Nanobody substitutions against an Anaerolinea response regulator receiver protein

The target is a two-component response regulator receiver protein from Anaerolinea, possibly one domain of it: MKPAILILDDDHPTLELYTRELSDEFVVFPCSSTPEAIPLLAREPLAAVVFEPAMENGGGWEFLQSLADFCIPRHIPIIFCSTQDEHRGEIPPEAGVFLVKPVLPNQLAKTLNQLLHPSSSKSKELSA
The starting binder is a nanobody, with residues counted straight along the chain: QVQLQESGGGLVQAGGSLRLSCAASGYSVSKYLNGWYRQAPGKEREFVAAIYAAGYLEYADSVKGRFTISRDNAKNTVYLQMNSLKPEDTAVYYCAATTILLGGKIYWGQGTQVTVSS

This is the structural model for those sequences.
């Protein structure tokens, strides 16, 4: 079964591109705003989240810590995918990885597959 | 301890209005994203309206122009003013908060029923 991922980005062309190109390997839940993501986080067995925190209204940066606090204990990795990384140091390192845009869909798929590989994730989890 | 209690639901004729309230305790509504969601029978819970800590507002397309979210920080309460109600607005309405104070949980109220008759 294809793993489910949430993509949260207020740039509709980016959402559309990533949804189209990643749907062969993943069940993609696209969201253009943080409030739309909340019921999905509550009900869907997400394998990963792709998150653009630099949203125009500041809502993404406001949501970052809540998303990390939700995902870390549930072992849901986050790919932070943004053109701007001025707040990069505020991201907990255990939450996931940061990719600086532009990120092609195949690069995103490779990163997702690396994060979801059980042997790599299991080794880090056990050593903590 | 975070708690959310909705009130103000009821039966209303199409075209009518209702005002929902969400009394929050255990956190300050001014410091976190608060939202209204609804669930109709046989459907998934869906986004209706949100107010960000910074005061920005966001609405689902289906309710734009008819619903208004607001908050009263002194009462620690979030409101949803629902005007021009339609039968498709019939649902249980839930308020929600995302707070980091209790381990990254999404807190839901118990829900309040809104029924819009034709």
């Amino acid at each position: 079964m294809k793993p489910a991922i949430l993509i949260l980005d207020d740039d509709h062309p980016t959402l559309e591109l990533y949804t189209r190109e990643l749907s062969d390997e993943f069940v993609v839940f696209p969201c253009s705003s943080t409030p739309e993501a909340i019921p999905l986080l509550a009900r869907e067995p997400l394998a990963a989240v792709v998150f653009e925190p630099a949203m125009e209204n500041g809502g993404g940066w406001e949501f970052l810590q809540s998303l990390a606090d939700f995902c870390i204990p549930r072992h849901i990795p986050i790919i932070f995918c943004s053109t701007q990384d001025e707040h990069r140091g505020e991201i907990p390192p255990e939450a996931g990885v940061f990719l600086v845009k532009p990120v092609l869909p195949n690069q995103l798929a490779k990163t997702l597959n690396q994060l979801l590989h059980p042997s790599s994730s299991k080794s880090k989890e056990l050593s903590a | 301890q975070v708690q959310l209690q909705e009130s103000g639901g009821g039966l209303v004729q199409a075209g009518g209005s209702l005002r929902l309230s969400c009394a929050a305790s255990g956190y300050s509504v001014s410091k976190y994203l608060n939202g209204w969601y609804r669930q109709a029978p046989g459907k998934e819970r869906e986004f209706v309206a949100a107010i960000y800590a910074a005061g920005y507002l966001e609405y689902a397309d289906s309710v734009k122009g008819r619903f208004t979210i607001s908050r009263d920080n002194a009462k620690n309460t979030v409101y949803l003013q629902m005007n021009s109600l339609k039968p498709e607005d019939t649902a249980v309405y839930y308020c929600a908060a995302t707070t980091i104070l209790l381990g990254g949980k999404i807190y839901w109220g118990q829900g309040t029923q809104v029924t819009v008759s034709s």
The structures and binding effects below are all computed estimates, and only experiments could confirm them.

1. What happens when Tyr52His, in CDR2, is combined with two CDR3 substitutions, Thr99Pro and Gly104Thr? The trio is expected to hurt binding badly, so the starting design remains the running best. In that design, the binder's Tyr52 hydrogen-bonds to the target's Thr34 and lies against Pro35, Gly59 and Glu62. Thr99 has no lasting contact with the target, and Gly104 only grazes Ser66, Asp69, Phe70 and Arg74. The model cannot place the triple variant reliably, so its new contacts can't be read. Histidine is smaller than tyrosine and may cover less of the surface that Tyr52 covers, but three substitutions arrive together and the trial cannot say which one does the harm.

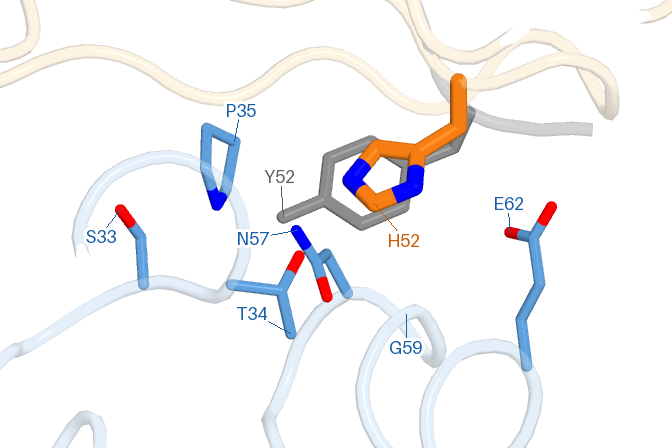
Close-up of Tyr52His, with the target's Ser33, Thr34, Pro35, Asn57, Gly59 and Glu62 drawn; the old side chain is gray, the new one orange and the target's residues blue. Throughout, dashed lines are the polar contacts of just the one model drawn; the discussion ignores those that don't recur across predictions.

2. What does a small polar side chain do at the CDR3 glycine, in Gly104Asn alone? It is disfavored by the calculation, by a plain margin, and the starting design stays the running best. Gly104 has only light contact with the target's Ser66, Asp69, Phe70 and Arg74. In the variant, the backbone of Asn104 forms a hydrogen bond to Arg74, which on its own looks like a gain. The listed contacts therefore don't explain the result. They do show that one extra hydrogen bond need not mean a better predicted binder.

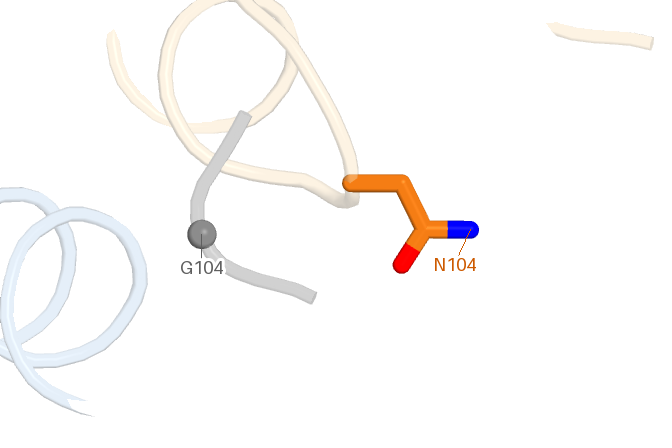
Close-up of Gly104Asn, with the old binder laid onto the new model; no target residue is close enough to be drawn.

3. Can a long, positively charged side chain take over from the CDR2 tyrosine, as in Tyr52Arg? The calculation strongly disfavors it, and the running best is unchanged. Arg52 keeps the hydrogen bond to the target's Thr34, still touches Gly59 and adds a salt bridge with Glu56. Against that, the contacts of Tyr52 with Pro35 and Glu62 disappear, and so do the backbone hydrogen bonds from the neighboring Ala53 and Ala54 to Glu62. The likely reading is that one new charge pair does not repay the loss of the aromatic ring's broad contact and of its neighbors' hydrogen bonds.

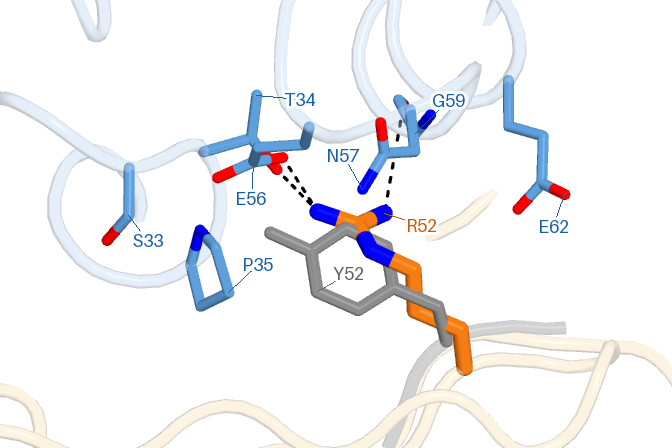
Close-up of Tyr52Arg, with the target's Ser33, Thr34, Pro35, Glu56, Asn57, Gly59 and Glu62 drawn.

4. If charge is left out and the side chain is simply greasy, how does Tyr52Leu fare? This substitution is also expected to hurt, plainly though less severely than arginine, so the starting design is still the running best. Of the contacts made by Tyr52, leucine keeps only the one with the target's Gly59. The hydrogen bond to Thr34 is gone, as is the packing against Pro35 and Glu62. Leucine is smaller than tyrosine and has no hydroxyl group, which probably accounts for much of the loss: it can neither form that hydrogen bond nor spread over as much surface.

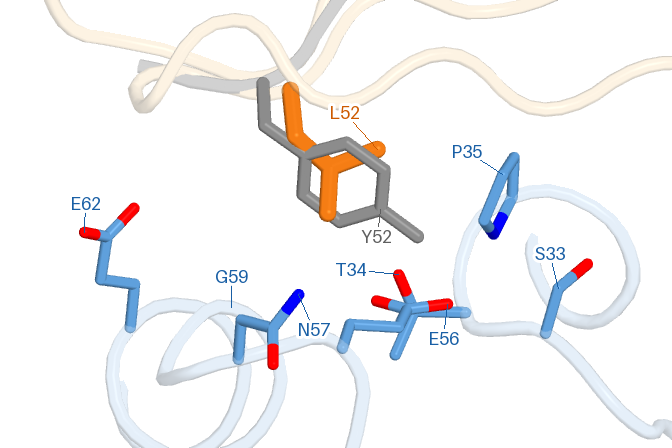
Close-up of Tyr52Leu, with the target's Ser33, Thr34, Pro35, Glu56, Asn57, Gly59 and Glu62 drawn.

5. Two positions along in CDR2, what does a larger, polar ring do in place of a methyl group, in Ala54His? It is expected to help, by a plain margin, and the variant becomes the running best. Ala54 touches the target through its backbone, which hydrogen-bonds to Glu62. His54 keeps that bond, and its side chain adds a hydrogen bond to Glu62, another to the backbone of Asn57, and packing against Gly58. The gain probably comes from this polar reach, since histidine can hydrogen-bond through its side chain and alanine cannot.

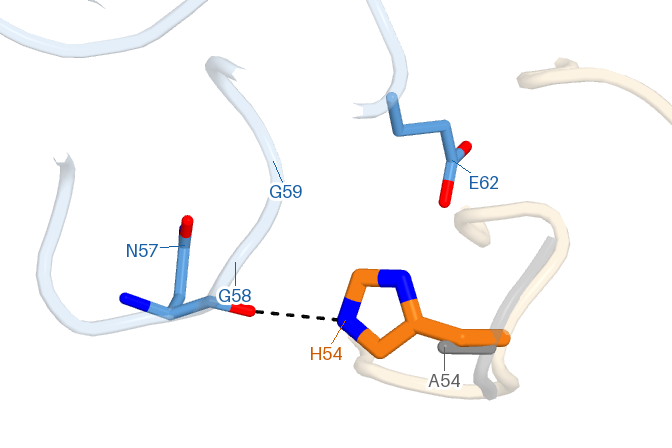
Close-up of Ala54His, with the target's Asn57, Gly58, Gly59 and Glu62 drawn.

6. With His54 now in place, how does the CDR3 glycine respond to a long charged side chain, in Gly104Arg? The calculation strongly disfavors the substitution, and the His54 design remains the running best. In that design, the backbone of Gly104 hydrogen-bonds to the target's Arg74. The arginine variant has no trustworthy placement, so it is unclear whether that bond survives. Bulk is one plausible cause, because glycine has no side chain and arginine has one of the longest.

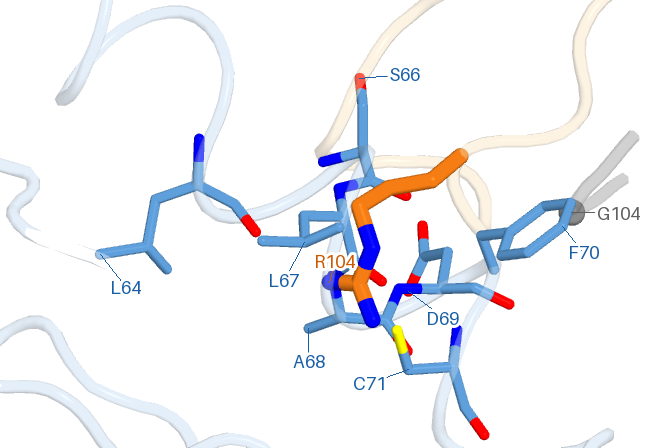
Close-up of Gly104Arg, with the variant laid onto the earlier design's model and the target's Leu64, Ser66, Leu67, Ala68, Asp69, Phe70 and Cys71 drawn.

7. How does the interface take three substitutions at once: Tyr56Phe and Glu58Gly in CDR2, and Ile100Leu in CDR3? Together they are disfavored by the calculation, plainly rather than severely, and the running best stands. Phe56 still packs on the target's Asn57 and now reaches Glu56 as well. Leu100 keeps Ser66 and Phe70 but gives up Asp69. Gly58 makes no lasting contact, whereas Glu58 hydrogen-bonds to Ser33 and packs on Pro35. Elsewhere, Tyr52 gains a hydrogen bond to Glu56, while Tyr37 no longer packs on Pro35. The loss of the Glu58 side chain is the most visible change and may contribute, but no trial tests it alone.

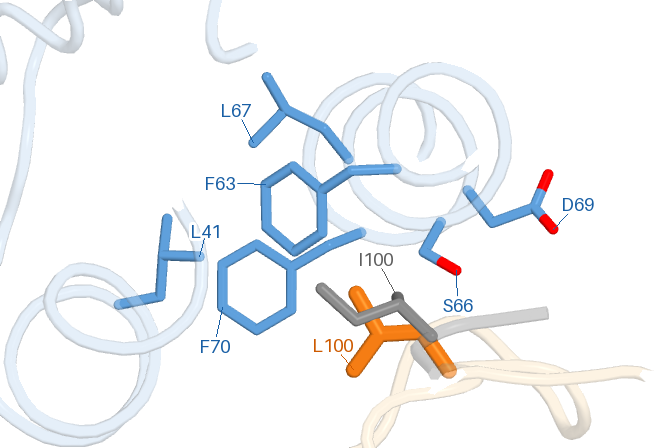
Close-up of Ile100Leu, with the target's Leu41, Phe63, Ser66, Leu67, Asp69 and Phe70 drawn.

8. Does a longer polar side chain next to His54 matter, in Ala53Gln? The calculation finds it about neutral, so it is not carried forward and the His54 design stays the running best. Ala53 packs on the target's Glu62 and hydrogen-bonds to it through its backbone; Gln53 has only slight contact with that residue. Around it, Tyr52 loses its hydrogen bond to Thr34 but packs on Asn57, and Thr98 in CDR3 gains contact with Phe63. These gains and losses may roughly cancel, which would fit the flat result.

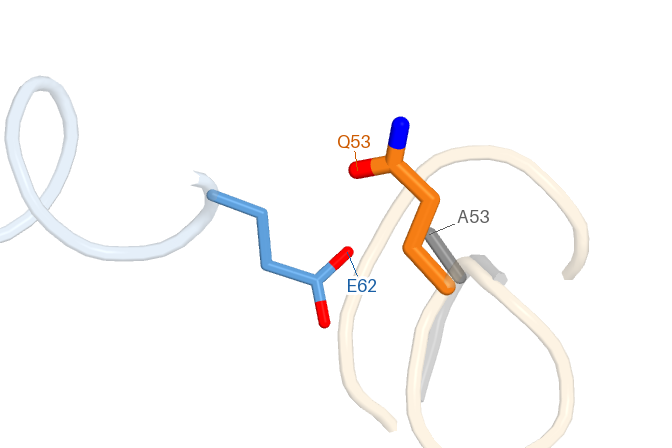
Close-up of Ala53Gln, with the target's Glu62 drawn.

9. What if the CDR3 glycine becomes a large aromatic residue, in Gly104Phe? This is expected to hurt badly, and the running best does not change. Phe104 does find greasy company, packing on the target's Leu41, Phe63, Ser66 and Phe70. In exchange, the backbone hydrogen bond from position 104 to Arg74 is lost. So are the packing of Tyr37 on Ile38, the packing of Glu44 on Arg43, and the backbone hydrogen bond from Arg45 to Arg43. A reasonable inference is that the bulky ring wins its own contacts at the expense of others across the interface.

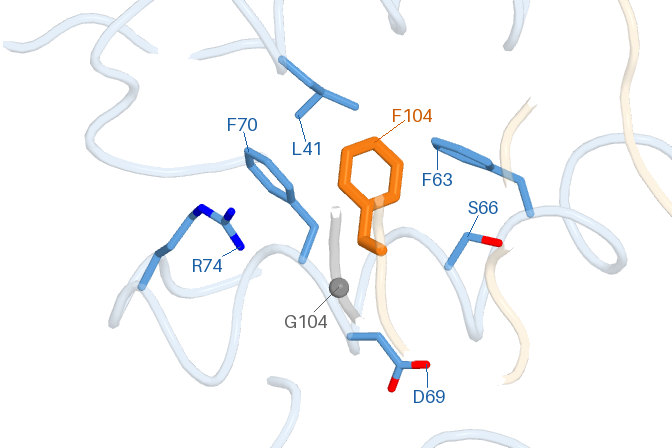
Close-up of Gly104Phe, with the target's Leu41, Phe63, Ser66, Asp69, Phe70 and Arg74 drawn.

10. Is it the size of His54 that counts, or its polarity, when His54Leu puts a greasy side chain there? The calculation strongly disfavors leucine, and His54 stays in the running best. The histidine side chain hydrogen-bonds to the target's Glu62 and to the backbone of Asn57, and it packs on Gly58. Leucine can't form side-chain hydrogen bonds, which probably explains part of the drop. It may not be the whole story, because the original alanine lacked those bonds too, and the leucine variant cannot be placed reliably enough to show what else changes.

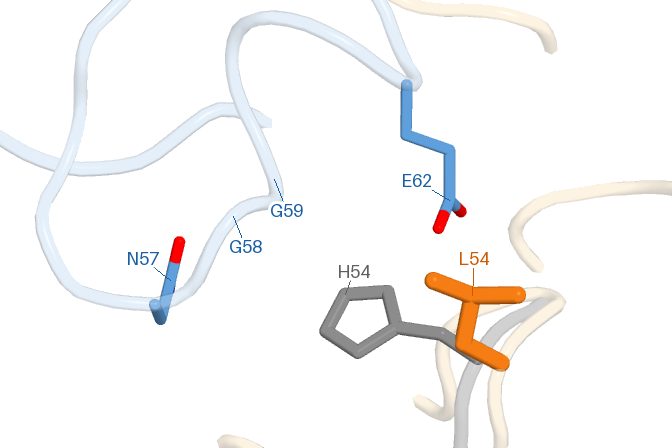
Close-up of His54Leu, with the variant laid onto the earlier design's model and the target's Asn57, Gly58, Gly59 and Glu62 drawn.

11. What do Tyr32Asp and Leu33Gly in CDR1 do alongside Leu101Met in CDR3? The set is favored by the calculation, plainly, and all three substitutions join His54 in the new running best. The contacts do not make the reason obvious. Tyr32 only skims the target's Glu62 and Leu33 packs on Pro35, while Asp32 and Gly33 have no lasting contact. Met101 packs on Ser66, where Leu101 packed on Asp69. Tyr52 picks up Asn57 but loses its hydrogen bond to Thr34 and its packing on Glu62, and the backbone hydrogen bond from Ala53 to Glu62 goes too. More contacts are lost than gained, so the improvement remains unexplained, and no single substitution can be credited with it.

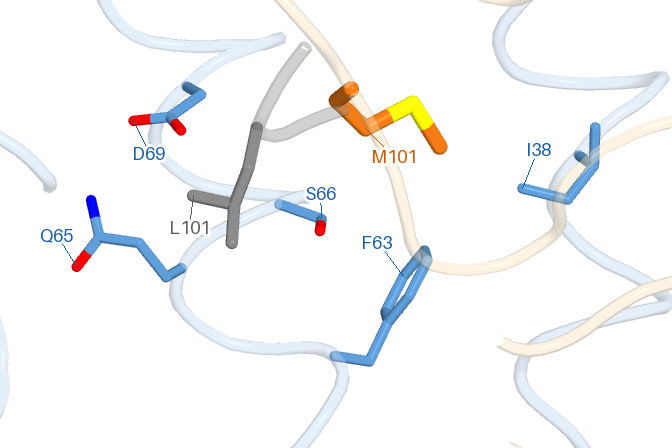
Close-up of Leu101Met, with the target's Ile38, Phe63, Gln65, Ser66 and Asp69 drawn.

12. How does this updated design respond to Tyr52Asn in CDR2 together with Thr99Tyr and Gly104Glu in CDR3? The combination is expected to hurt badly, and the running best is kept. There, Tyr52 packs on the target's Pro35, Asn57 and Gly59 and hydrogen-bonds to Asn57. The backbones of Thr99 and Gly104 hydrogen-bond to Ser66 and Arg74 respectively. The variant lacks a dependable placement, so the fate of these contacts is unknown. Asparagine is much smaller than tyrosine and has no ring, so lost packing is a plausible contributor, but the three effects can't be separated.

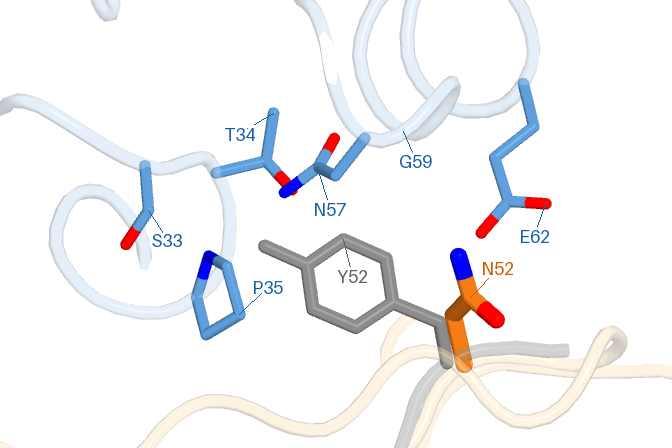
Close-up of Tyr52Asn, with the variant laid onto the earlier design's model and the target's Ser33, Thr34, Pro35, Asn57, Gly59 and Glu62 drawn.

13. Can greasy, branched side chains serve in CDR2, with Tyr52Ile and Glu58Ile, while Gly104Leu adds another greasy residue in CDR3? The calculation strongly disfavors the trio, leaving the running best as it was. Glu58 is an interesting case: it hydrogen-bonds to the target's Ser33 but also sits near Glu36, which carries the same negative charge. Isoleucine would remove that repulsion, yet it would also remove the hydrogen bond, since its side chain cannot form one. That loss may add to the harm, though the variant's contacts are too uncertain to read and the three substitutions come as a package.

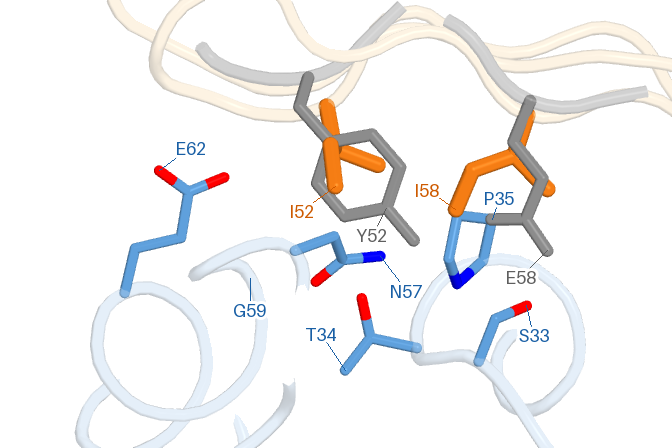
Close-up of Tyr52Ile and Glu58Ile, with the variant laid onto the earlier design's model and the target's Ser33, Thr34, Pro35, Asn57, Gly59 and Glu62 drawn.

14. How much do shape and size matter among mostly greasy residues, when Tyr56Leu in CDR2 joins Met101Phe and Ile106Leu in CDR3? The three together are expected to hurt badly, and the running best holds. Tyr56 packs on the target's Asn57 and Met101 on Ser66. Ile106 sits in a greasy patch formed by Ile38, Leu41, Ala42 and Phe70. Leucine is as greasy as isoleucine but shaped differently, so a poorer fit there is possible. With no reliable model of the variant, that remains a guess, and the blame cannot be assigned to one position.

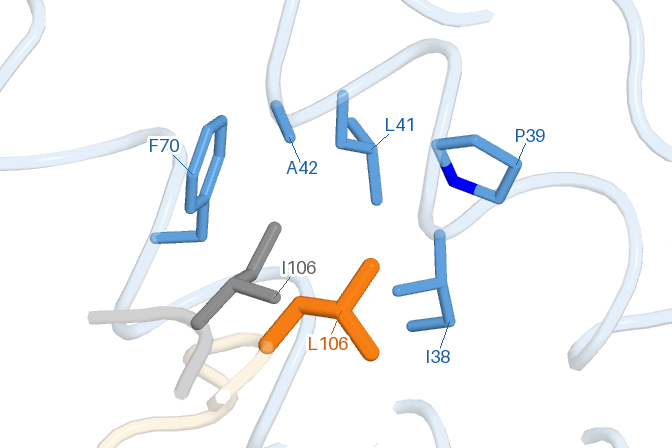
Close-up of Ile106Leu, with the variant laid onto the earlier design's model and the target's Ile38, Pro39, Leu41, Ala42 and Phe70 drawn.

15. Now that its surroundings have changed, does Tyr52Arg behave differently from before? It does not: the substitution is again strongly disfavored by the calculation, and Tyr52 stays in the running best. Arg52 hydrogen-bonds to the target's Thr34, packs on Pro35 and forms a salt bridge with Glu56. It gives up the contacts of Tyr52 with Asn57 and Gly59. Nearby, Tyr56 no longer packs on Asn57, and Glu58 trades its hydrogen bond to Ser33 for simple packing. As before, the added charge pair seems not to compensate for what the tyrosine and its neighbors provide.

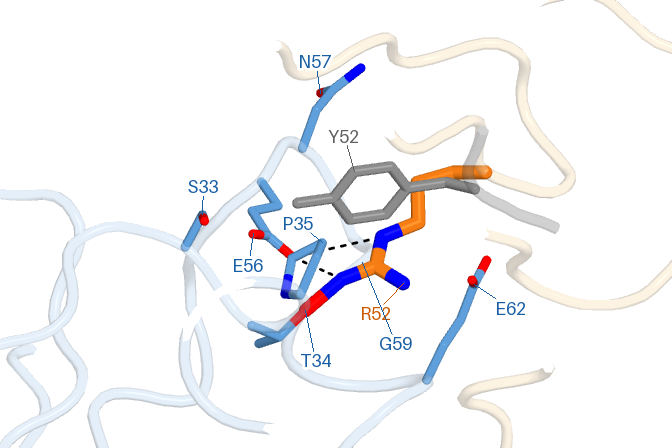
Close-up of Tyr52Arg, with the target's Ser33, Thr34, Pro35, Glu56, Asn57, Gly59 and Glu62 drawn.

16. What becomes of the design with His54Thr in CDR2 and both Thr99Gln and Gly104Tyr in CDR3? This trio is expected to hurt badly, so the running best is unchanged. His54 hydrogen-bonds to the backbone of the target's Asn57 and packs on Glu62, while the backbones of Thr99 and Gly104 hydrogen-bond to Ser66 and Arg74. Threonine is polar but shorter than histidine, so it may not reach as far. Tyrosine puts a large ring where glycine has no side chain. Either could contribute, but the variant has no confident placement and the trial does not separate them.

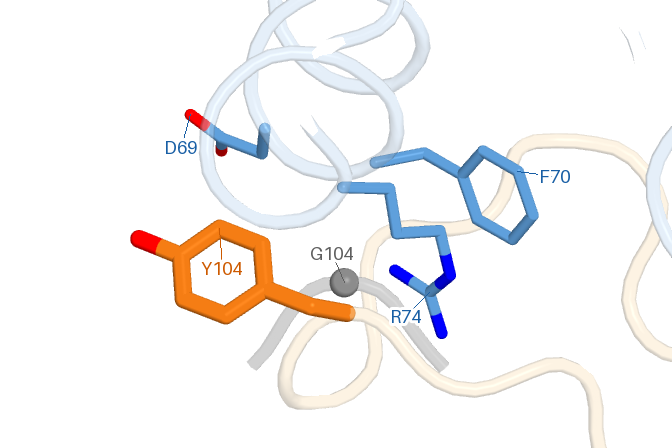
Close-up of Gly104Tyr, with the target's Asp69, Phe70 and Arg74 drawn.

The overall best design is the starting nanobody with Ala54His, Tyr32Asp, Leu33Gly and Leu101Met, and it is plainly favored over the start by the calculation: QVQLQESGGGLVQAGGSLRLSCAASGYSVSKDGNGWYRQAPGKEREFVAAIYAHGYLEYADSVKGRFTISRDNAKNTVYLQMNSLKPEDTAVYYCAATTIMLGGKIYWGQGTQVTVSS

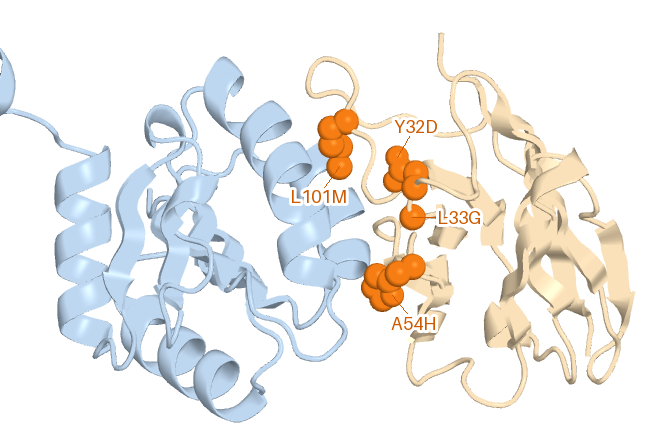
The whole final complex, with the target pale blue, the binder pale orange, and the side chains that differ from the start shown as orange spheres.

What does this target want from a binder? The predictions favor a large aromatic residue at position 52, where tyrosine lies against the target's Pro35 and Gly59 and can hydrogen-bond nearby. Arginine and leucine are each disfavored there on their own, and histidine, asparagine and isoleucine appear only in disfavored combinations. At position 54, a polar side chain that can reach Asn57 and Glu62 is favored: histidine improves on alanine, leucine is strongly disfavored, and threonine fails in company. Position 53 looks more forgiving, since glutamine is about neutral.

Position 104 is best left as glycine. Asparagine, arginine and phenylalanine are all disfavored singly, and every combination that replaces this glycine fares badly, whatever the charge or greasiness of the newcomer.

Other contacts are worth keeping, though with less certainty. Ile106 fills the greasy patch of Ile38, Leu41, Ala42 and Phe70, and Glu58 hydrogen-bonds to Ser33 despite the nearby negative charge of Glu36; both have been replaced only within disfavored groups. In the framework, Tyr37 contacts Pro35, Ile38 and Pro39, and Glu44 forms a salt bridge with Arg43, but neither has been varied. The CDR1 changes and Leu101Met are favored as a set, for reasons the contacts don't reveal. Above all, the predictions advise against trading broad, well-fitted contact for a single new charge pair or greasy patch.